Student: What stands out is a phenylalanine on a helix of the target, a pentapeptide repeat-containing protein from Enterobacterales, shown here as what may be a single domain.

The target sequence is MRGADLCGANLCGADLYGADLPDLTFVILGEKYFISITNGEYVRAGCQNHTVEEWRKYSKQEITEMDGRKALKFYPRLLSIIDFYLGAGEWPDWV

The starting nanobody is QVQLVESGGGSVQPGGSLRLSCVVSGYTYSIDKMGWFRQVPGKGLEWVSGINVSTGRTYYADSVKGRFTISQDNAKNTVYLQMNSLKPEDTAMYYCAALLRGGGTPLLELYWGKGTQVTVSS

Computed backbone of the complex, before any changes:
Amino acid sequence: MRGADLCGANLCGADLYGADLPDLTFVILGEKYFISITNGEYVRAGCQNHTVEEWRKYSKQEITEMDGRKALKFYPRLLSIIDFYLGAGEWPDWV
Amino acid sequence: QVQLVESGGGSVQPGGSLRLSCVVSGYTYSIDKMGWFRQVPGKGLEWVSGINVSTGRTYYADSVKGRFTISQDNAKNTVYLQMNSLKPEDTAMYYCAALLRGGGTPLLELYWGKGTQVTVSS
Repeated sequence: MRGADLCGANLCGADLYGADLPDLTFVILGEKYFISITNGEYVRAGCQNHTVEEWRKYSKQEITEMDGRKALKFYPRLLSIIDFYLGAGEWPDWV
Repeated sequence: QVQLVESGGGSVQPGGSLRLSCVVSGYTYSIDKMGWFRQVPGKGLEWVSGINVSTGRTYYADSVKGRFTISQDNAKNTVYLQMNSLKPEDTAMYYCAALLRGGGTPLLELYWGKGTQVTVSS
């Protein structure tokens, strides 16, 4: 399990049919990062798996530490997708 | 292949109205949700409105509640966004988005339209 880039790997939907996913997990394909939503409350984006509450509270520095400018550019898109799937919520002021 | 085609964008004065349309084609299974997003140059993408296709339930961002109405015509695979009482801050590129189901799996595929410009200015 020591693949250096597994967190950024692009997984197609066909490859996920045999995957051992947590219950109540939906995978959203077609985005730059792998995205899954579990139990309507946990959102995975790439290597980062956090609650919706946590995702909506991160500082700019915290997002930058996840994957630099690439994460910063994606973050508003991620929050928008979360709102679309789970309903509107608060965003950090700096976004 | 899946396609989302928006139409109905244009220029309008403050207080005016526009109706956006999004036609979805080329999907195999079913549509879970349809929605509208917008983007102002230099800003991040913002979710505007959504509809659960099977239940017909509608959802709105706080910034557009009471002014925008999302609706669907399932016979035409079309979703509409009626935008009333438009303000200069509503100026943006508007994108249609669809969450499509892959048959019998926990997979949802997110597809985007190319966008249609809405400009509100005097």

Numbering is sequential along each chain, with no antibody scheme. How do the two meet?

Tutor: That residue is target Phe84, surrounded by the binder's Lys33, Phe37, Trp47 and Leu99. Nearby, binder residues 106, 108 and 110 in CDR3 form backbone hydrogen bonds with a target strand at Val27 and Leu29. Every structure and outcome here is computed, and none has been confirmed by experiment.

Student: What does p.Gly102Leu/p.Pro106Asn do to the binder?

Tutor: Predicted affinity rises, and this mutant becomes the current lead. Both sites are in CDR3. Asn106 keeps proline's backbone bond to target Val27, adds a hydrogen bond to the target's Thr25 backbone and packs against its Phe26. Leu102 grazes target Leu29, where glycine had no steady contact, and binder Arg101 now reaches target Phe26. The amide may help by donating a bond that proline cannot, though the mutations share the credit.

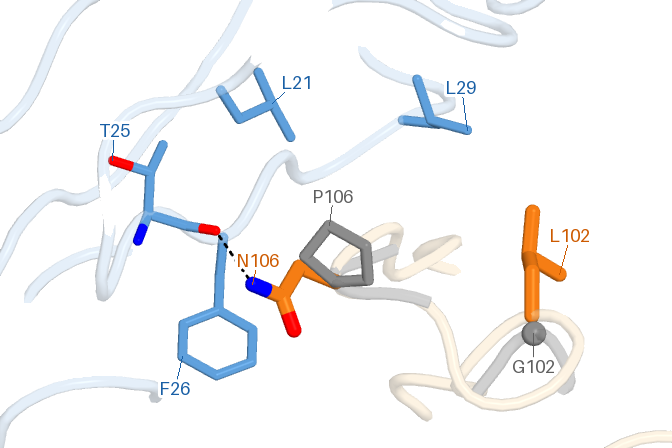
The p.Gly102Leu/p.Pro106Asn sites near target Thr25, Phe26 and Leu29, with old side chains gray, new ones orange and target residues blue. Only one of the repeated predictions is pictured each time, with dashes for its possible hydrogen bonds; some don't hold up in repeat predictions, and the text doesn't count them.

Student: And p.Lys33Trp/p.Glu109Met on that lead?

Tutor: The modelled interface deteriorates sharply, and no reliable pose emerges. Lys33 in CDR1 lay against target Phe84, and Glu109 in CDR3 against target Leu29. A rigid indole may not fit where a flexible lysine did, but either mutation could be responsible.

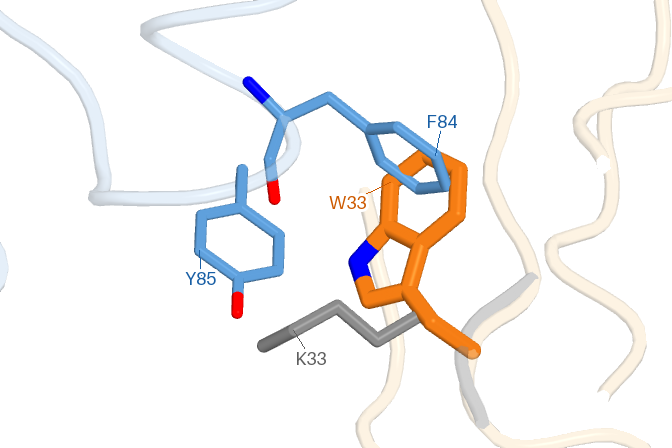
The p.Lys33Trp change overlaid on the lead's pose, by target Phe84 and Tyr85.

Student: What about p.Asn106His/p.Leu107Arg?

Tutor: A large predicted loss, with no dependable placement of the binder. Leu107 in CDR3 packed against target Tyr17 and Val27, a greasy patch that probably suits a charged arginine poorly. Histidine also replaces the amide that reached target Thr25.

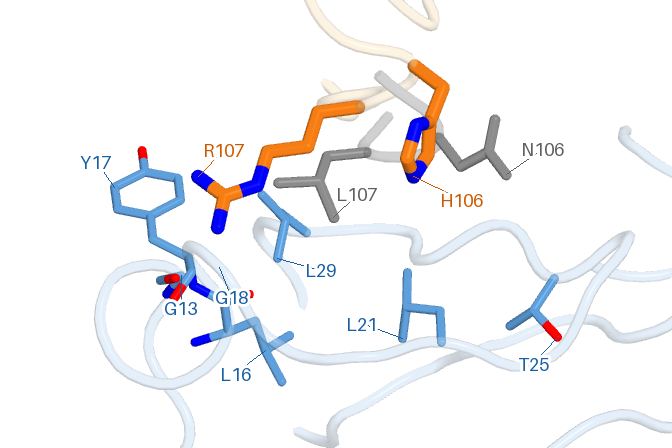
The p.Asn106His/p.Leu107Arg changes overlaid on the lead's pose, near target Tyr17, Thr25 and Leu29.

Student: How does p.Asp32Pro/p.Gly35Leu fare in CDR1?

Tutor: Predicted affinity falls steeply, and the binding mode becomes uncertain. Asp32 had no steady contact, while Gly35 just brushed target Phe84. Leucine may fill space that the ring needs, and proline could distort the loop.

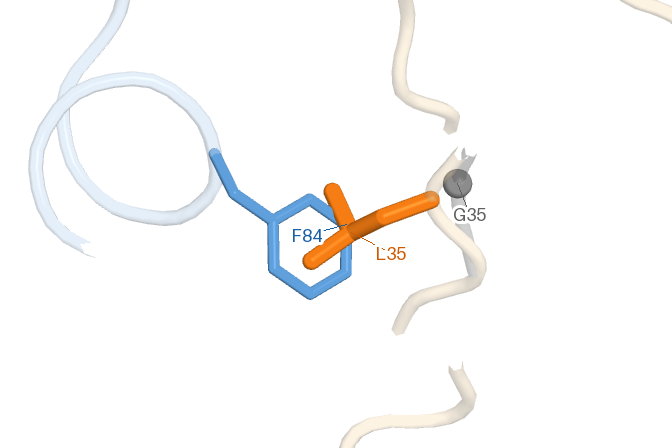
The p.Gly35Leu change overlaid on the lead's pose, beside target Phe84.

Student: Suppose we take p.Gly35Asp/p.Ala97Ser.

Tutor: Predicted affinity decreases greatly, leaving no trustworthy complex. Gly35 and Ala97, at the base of CDR3, both lightly touched target Phe84. Polar groups there would plausibly lose their water without finding a hydrogen-bond partner.

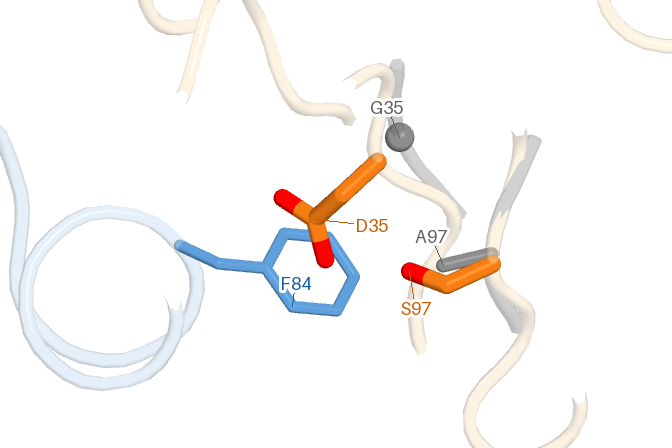
The p.Gly35Asp/p.Ala97Ser changes overlaid on the lead's pose, around target Phe84.

Student: What happens with p.Gly50Ala/p.Leu99Phe?

Tutor: The modelled interface deteriorates badly. Ala50 in CDR2 presses on target Phe84, which glycine only skimmed, and Phe99 in CDR3 keeps leucine's contacts with target Ile28, Phe84 and Tyr85. Binder Asp32 gains a hydrogen bond to target Tyr85, but Lys33 leaves target Phe84, and framework Leu45 and Trp47 lose contacts with target Arg77 and Ser80. The extra bulk may shift the helix in its seat.

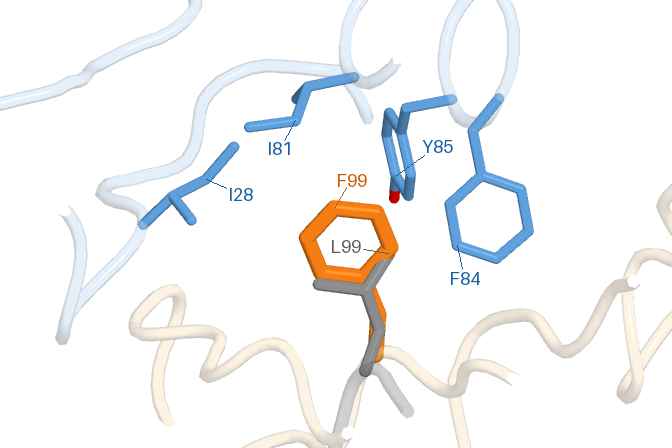
The p.Leu99Phe change among target Ile28, Ile81, Phe84 and Tyr85.

Student: And p.Asp32Ile/p.Leu107Arg?

Tutor: The predicted loss is large, and the binder finds no convincing position. Asp32 had no stable target contact to lose, whereas Leu107 covered target Tyr17 and Val27. Arginine is the common factor with the earlier mutant, so it is the likelier cause.

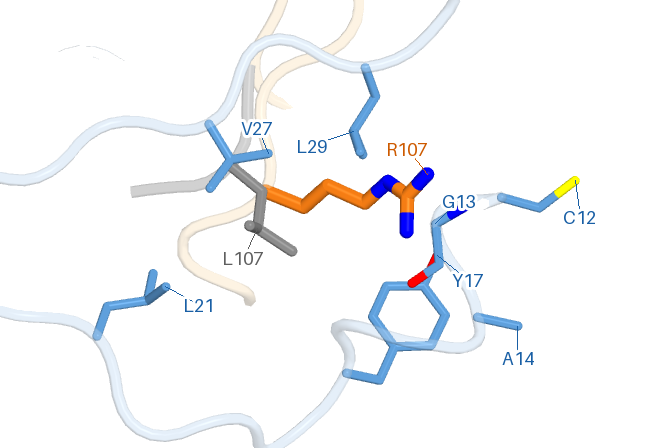
The p.Leu107Arg change overlaid on the lead's pose, near target Tyr17, Val27 and Leu29.

Student: What comes of p.Gly35Ile/p.Leu99Tyr?

Tutor: Predicted affinity drops a long way, and the pose is unresolved. Gly35 bordered target Phe84, and Leu99 packed on that ring and on target Ile28 and Tyr85. Enlarging both probably crowds the same pocket.

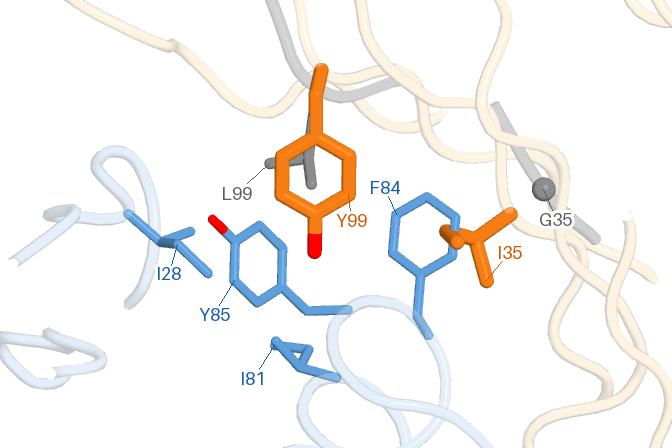
The p.Gly35Ile/p.Leu99Tyr changes overlaid on the lead's pose, near target Ile28, Phe84 and Tyr85.

Student: How about p.Leu100Glu/p.Glu109Asn in CDR3?

Tutor: Predicted affinity increases, so both mutations join the current lead. Position 100 has no steady target contact before or after. Asn109 only grazes target Leu29, where glutamate packed, and binder Leu99 loses target Ile28. These contacts do not explain the gain. Moving a negative charge along the loop might matter, but that is conjecture.

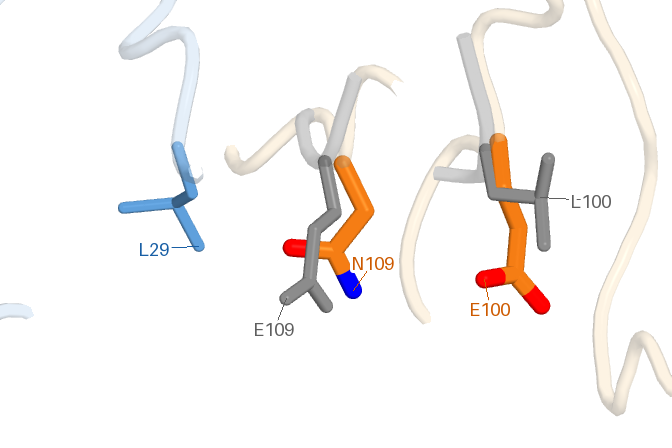
The p.Leu100Glu/p.Glu109Asn sites, shown with target Leu29.

Student: From this lead, what does p.Ala97Val/p.Leu110Tyr give?

Tutor: A large predicted loss, with no credible docking. Leu110 in CDR3 packed against target Ile28, Glu31 and Ile81, between strand and helix, and bonded to the target's Leu29 backbone. Tyrosine may be too long for that niche, and valine may crowd target Phe84, which Ala97 touched lightly.

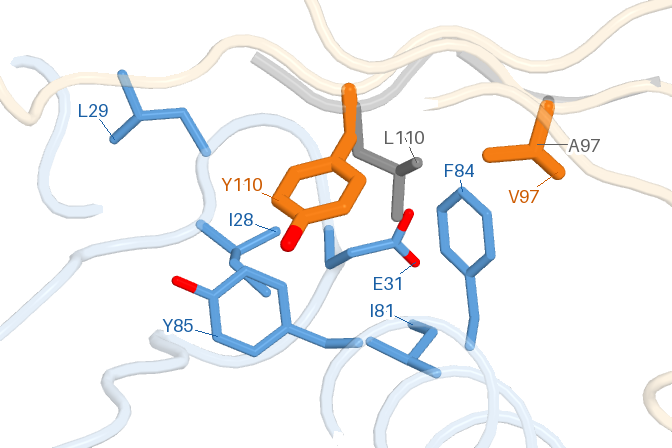
The p.Ala97Val/p.Leu110Tyr changes overlaid on the lead's pose, near target Ile28, Ile81 and Phe84.

Student: And p.Asn106Phe/p.Leu107Arg?

Tutor: The modelled interface deteriorates severely, and the arrangement is unreliable. Phenylalanine has no side-chain donor for target Thr25, and arginine again replaces the leucine on target Val27. Arg107 has now fared badly with different partners, which strengthens the suspicion without isolating it.

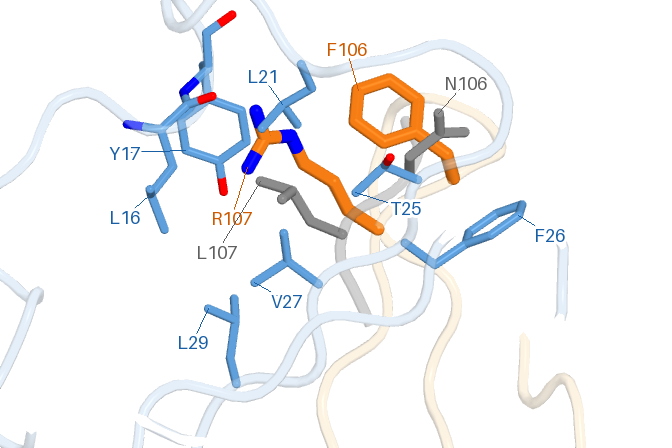
The p.Asn106Phe/p.Leu107Arg changes overlaid on the lead's pose, near target Thr25, Phe26 and Val27.

Student: What is the effect of p.Lys33Glu/p.Asn106Ser?

Tutor: Predicted affinity falls heavily, with no well-defined complex. In this lead, Lys33 packs on target Phe84 and hydrogen-bonds to the target's Tyr85 backbone. Carbonyls at the end of a helix welcome a positive donor and would tend to repel glutamate. Serine could still donate to target Thr25, so it seems the milder change.

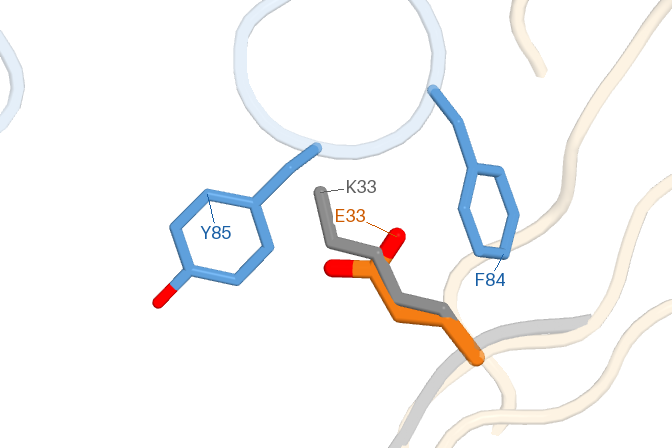
The p.Lys33Glu change overlaid on the lead's pose, by target Phe84 and Tyr85.

Student: What about p.Gly35Ser/p.Arg101Leu?

Tutor: Predicted affinity decreases sharply, and the binder's placement is in doubt. Even serine may be too much beside target Phe84, where Gly35 sat. However, CDR3 also gives up Arg101, which lay against target Phe26, so the causes cannot be separated.

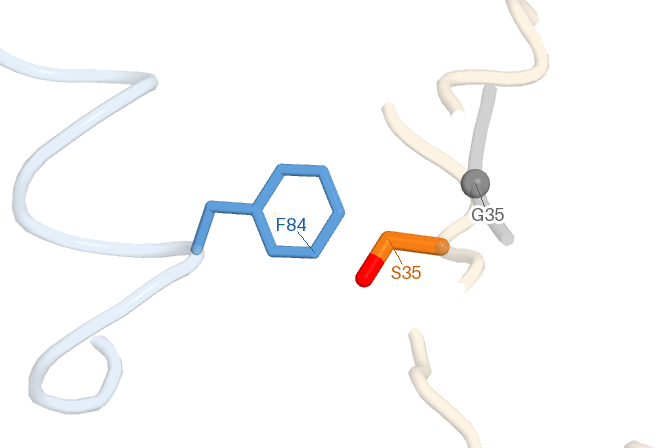
The p.Gly35Ser change next to target Phe84.

Student: And p.Gly35Tyr/p.Asn106Met?

Tutor: The predicted loss is large, and no pose can be trusted. Tyrosine puts a whole ring where glycine left room for target Phe84. Methionine, meanwhile, cannot reproduce the amide's hydrogen bond to target Thr25.

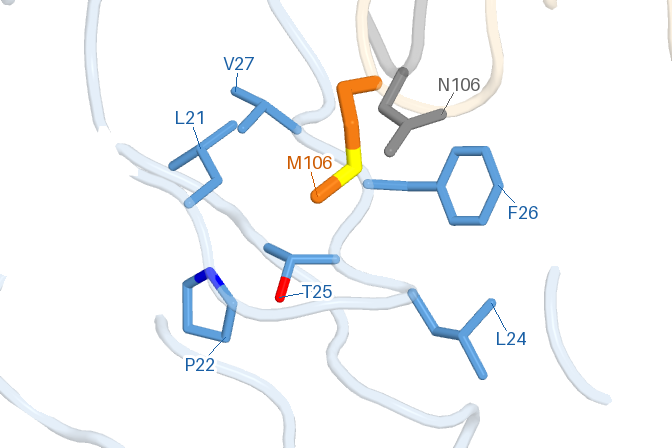
The p.Asn106Met change overlaid on the lead's pose, near target Thr25, Phe26 and Val27.

Student: How does p.Leu99Met/p.Asn106Gly compare?

Tutor: Predicted affinity falls. Met99 retains target Phe84 and Tyr85 and also reaches target Ile28. Gly106 keeps the backbone bond to target Val27 but loses target Thr25 and Phe26. Those losses, along with a floppier backbone, may explain the decline, though methionine could contribute.

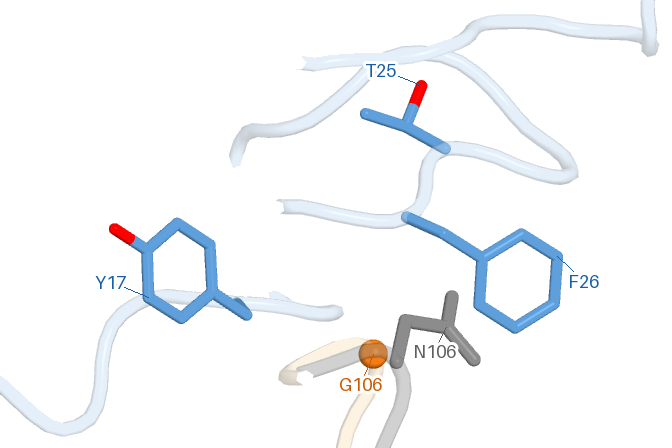
The p.Asn106Gly change near target Tyr17, Thr25 and Phe26.

Student: What does p.Asn106Ser/p.Asn109Glu do?

Tutor: The modelled interface deteriorates. Ser106 keeps asparagine's contacts with target Thr25, Phe26 and Val27, and the restored Glu109 packs more fully on target Leu29, so the contacts offer no explanation. Because the pose survives with serine here, Glu33 looks the likelier cause of the earlier collapse with Ser106.

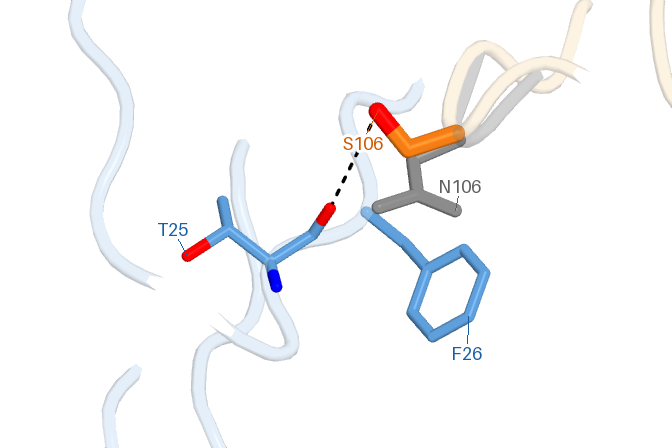
The p.Asn106Ser change beside target Thr25 and Phe26.

Student: And p.Leu102Phe/p.Asn106Asp?

Tutor: A predicted loss. Phe102 packs on target Leu29, which leucine only brushed, while binder Leu108 loses target Ile28. Asp106 holds on to target Phe26 and Val27 but drops the bond to the target's Thr25 backbone. That fits a need for a donor, since aspartate has asparagine's shape without its NH2 group.

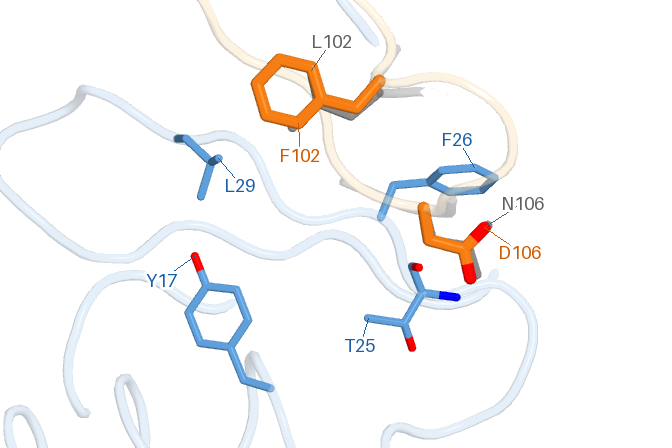
The p.Leu102Phe/p.Asn106Asp changes near target Thr25, Phe26 and Leu29.

Student: What follows from p.Leu99Val/p.Leu108Phe?

Tutor: Predicted affinity decreases greatly. Val99 still contacts target Phe84 and Tyr85. Phe108 in CDR3 keeps target Phe26 and the backbone bonds to the strand, but loses leucine's packing on target Ile28 and Tyr85. Binder Arg101 and Asn106 also come off target Phe26, and Lys33 loses its bond to target Tyr85. The ring perhaps cannot settle between strand and helix as leucine does.

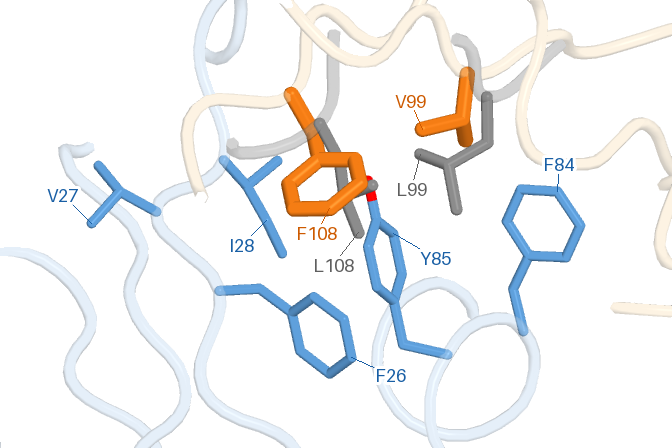
The p.Leu99Val/p.Leu108Phe changes among target Phe26, Ile28, Phe84 and Tyr85.

Student: And p.Gly35Thr/p.Leu110Asn?

Tutor: The modelled interface deteriorates drastically, with no secure pose. Threonine adds a branched side chain beside target Phe84. Asparagine puts a polar amide where Leu110 met target Ile28 and Ile81, probably a poor match for those hydrocarbons.

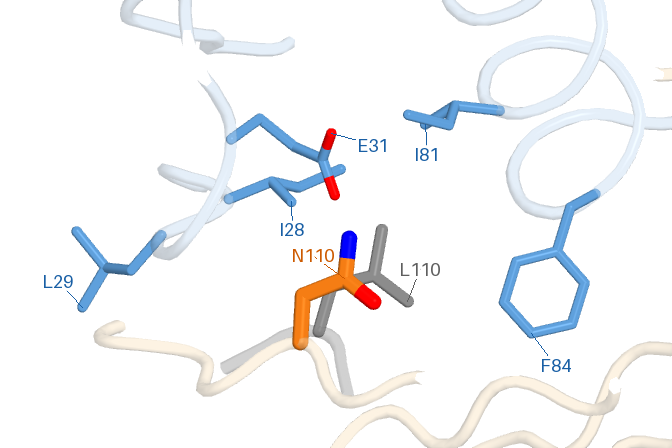
The p.Leu110Asn change overlaid on the lead's pose, near target Ile28, Glu31 and Ile81.

Student: Which design comes out best overall?

Tutor: The one carrying p.Leu100Glu/p.Gly102Leu/p.Pro106Asn/p.Glu109Asn. It shows a large predicted gain over the start, although its modelled interface is only moderately confident.

Its sequence is QVQLVESGGGSVQPGGSLRLSCVVSGYTYSIDKMGWFRQVPGKGLEWVSGINVSTGRTYYADSVKGRFTISQDNAKNTVYLQMNSLKPEDTAMYYCAALERLGGTNLLNLYWGKGTQVTVSS

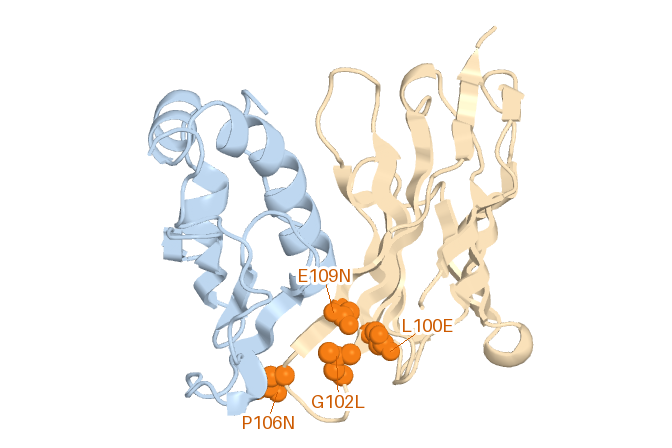
The whole final complex, with the target pale blue, the binder pale orange and the side chains changed from the start as orange spheres.

Student: So what does this target want from a binder?

Tutor: The predictions favor a snug pocket for target Phe84, lined by binder Phe37, Trp47 and Leu99, with Lys33 bonding to the target's Tyr85 backbone and small residues at binder positions 35, 50 and 97. Framework Leu45 and Trp112 add contacts at target Arg77.

Along the target strand, they favor CDR3 backbone pairing with Val27 and Leu29, supported by leucines at binder positions 107, 108 and 110. Binder position 106 does best with asparagine, which donates to target Thr25 and joins Arg101 against target Phe26. Glu100, Leu102 and Asn109 belong to the best binder, though their roles are unclear.

The binder changes to avoid are any side chain at 35, glutamate or tryptophan at 33, arginine at 107, aromatic rings at 99, 108 or 110, and asparagine at 110. Since every mutation came with a partner, these preferences remain inferences from the predictions.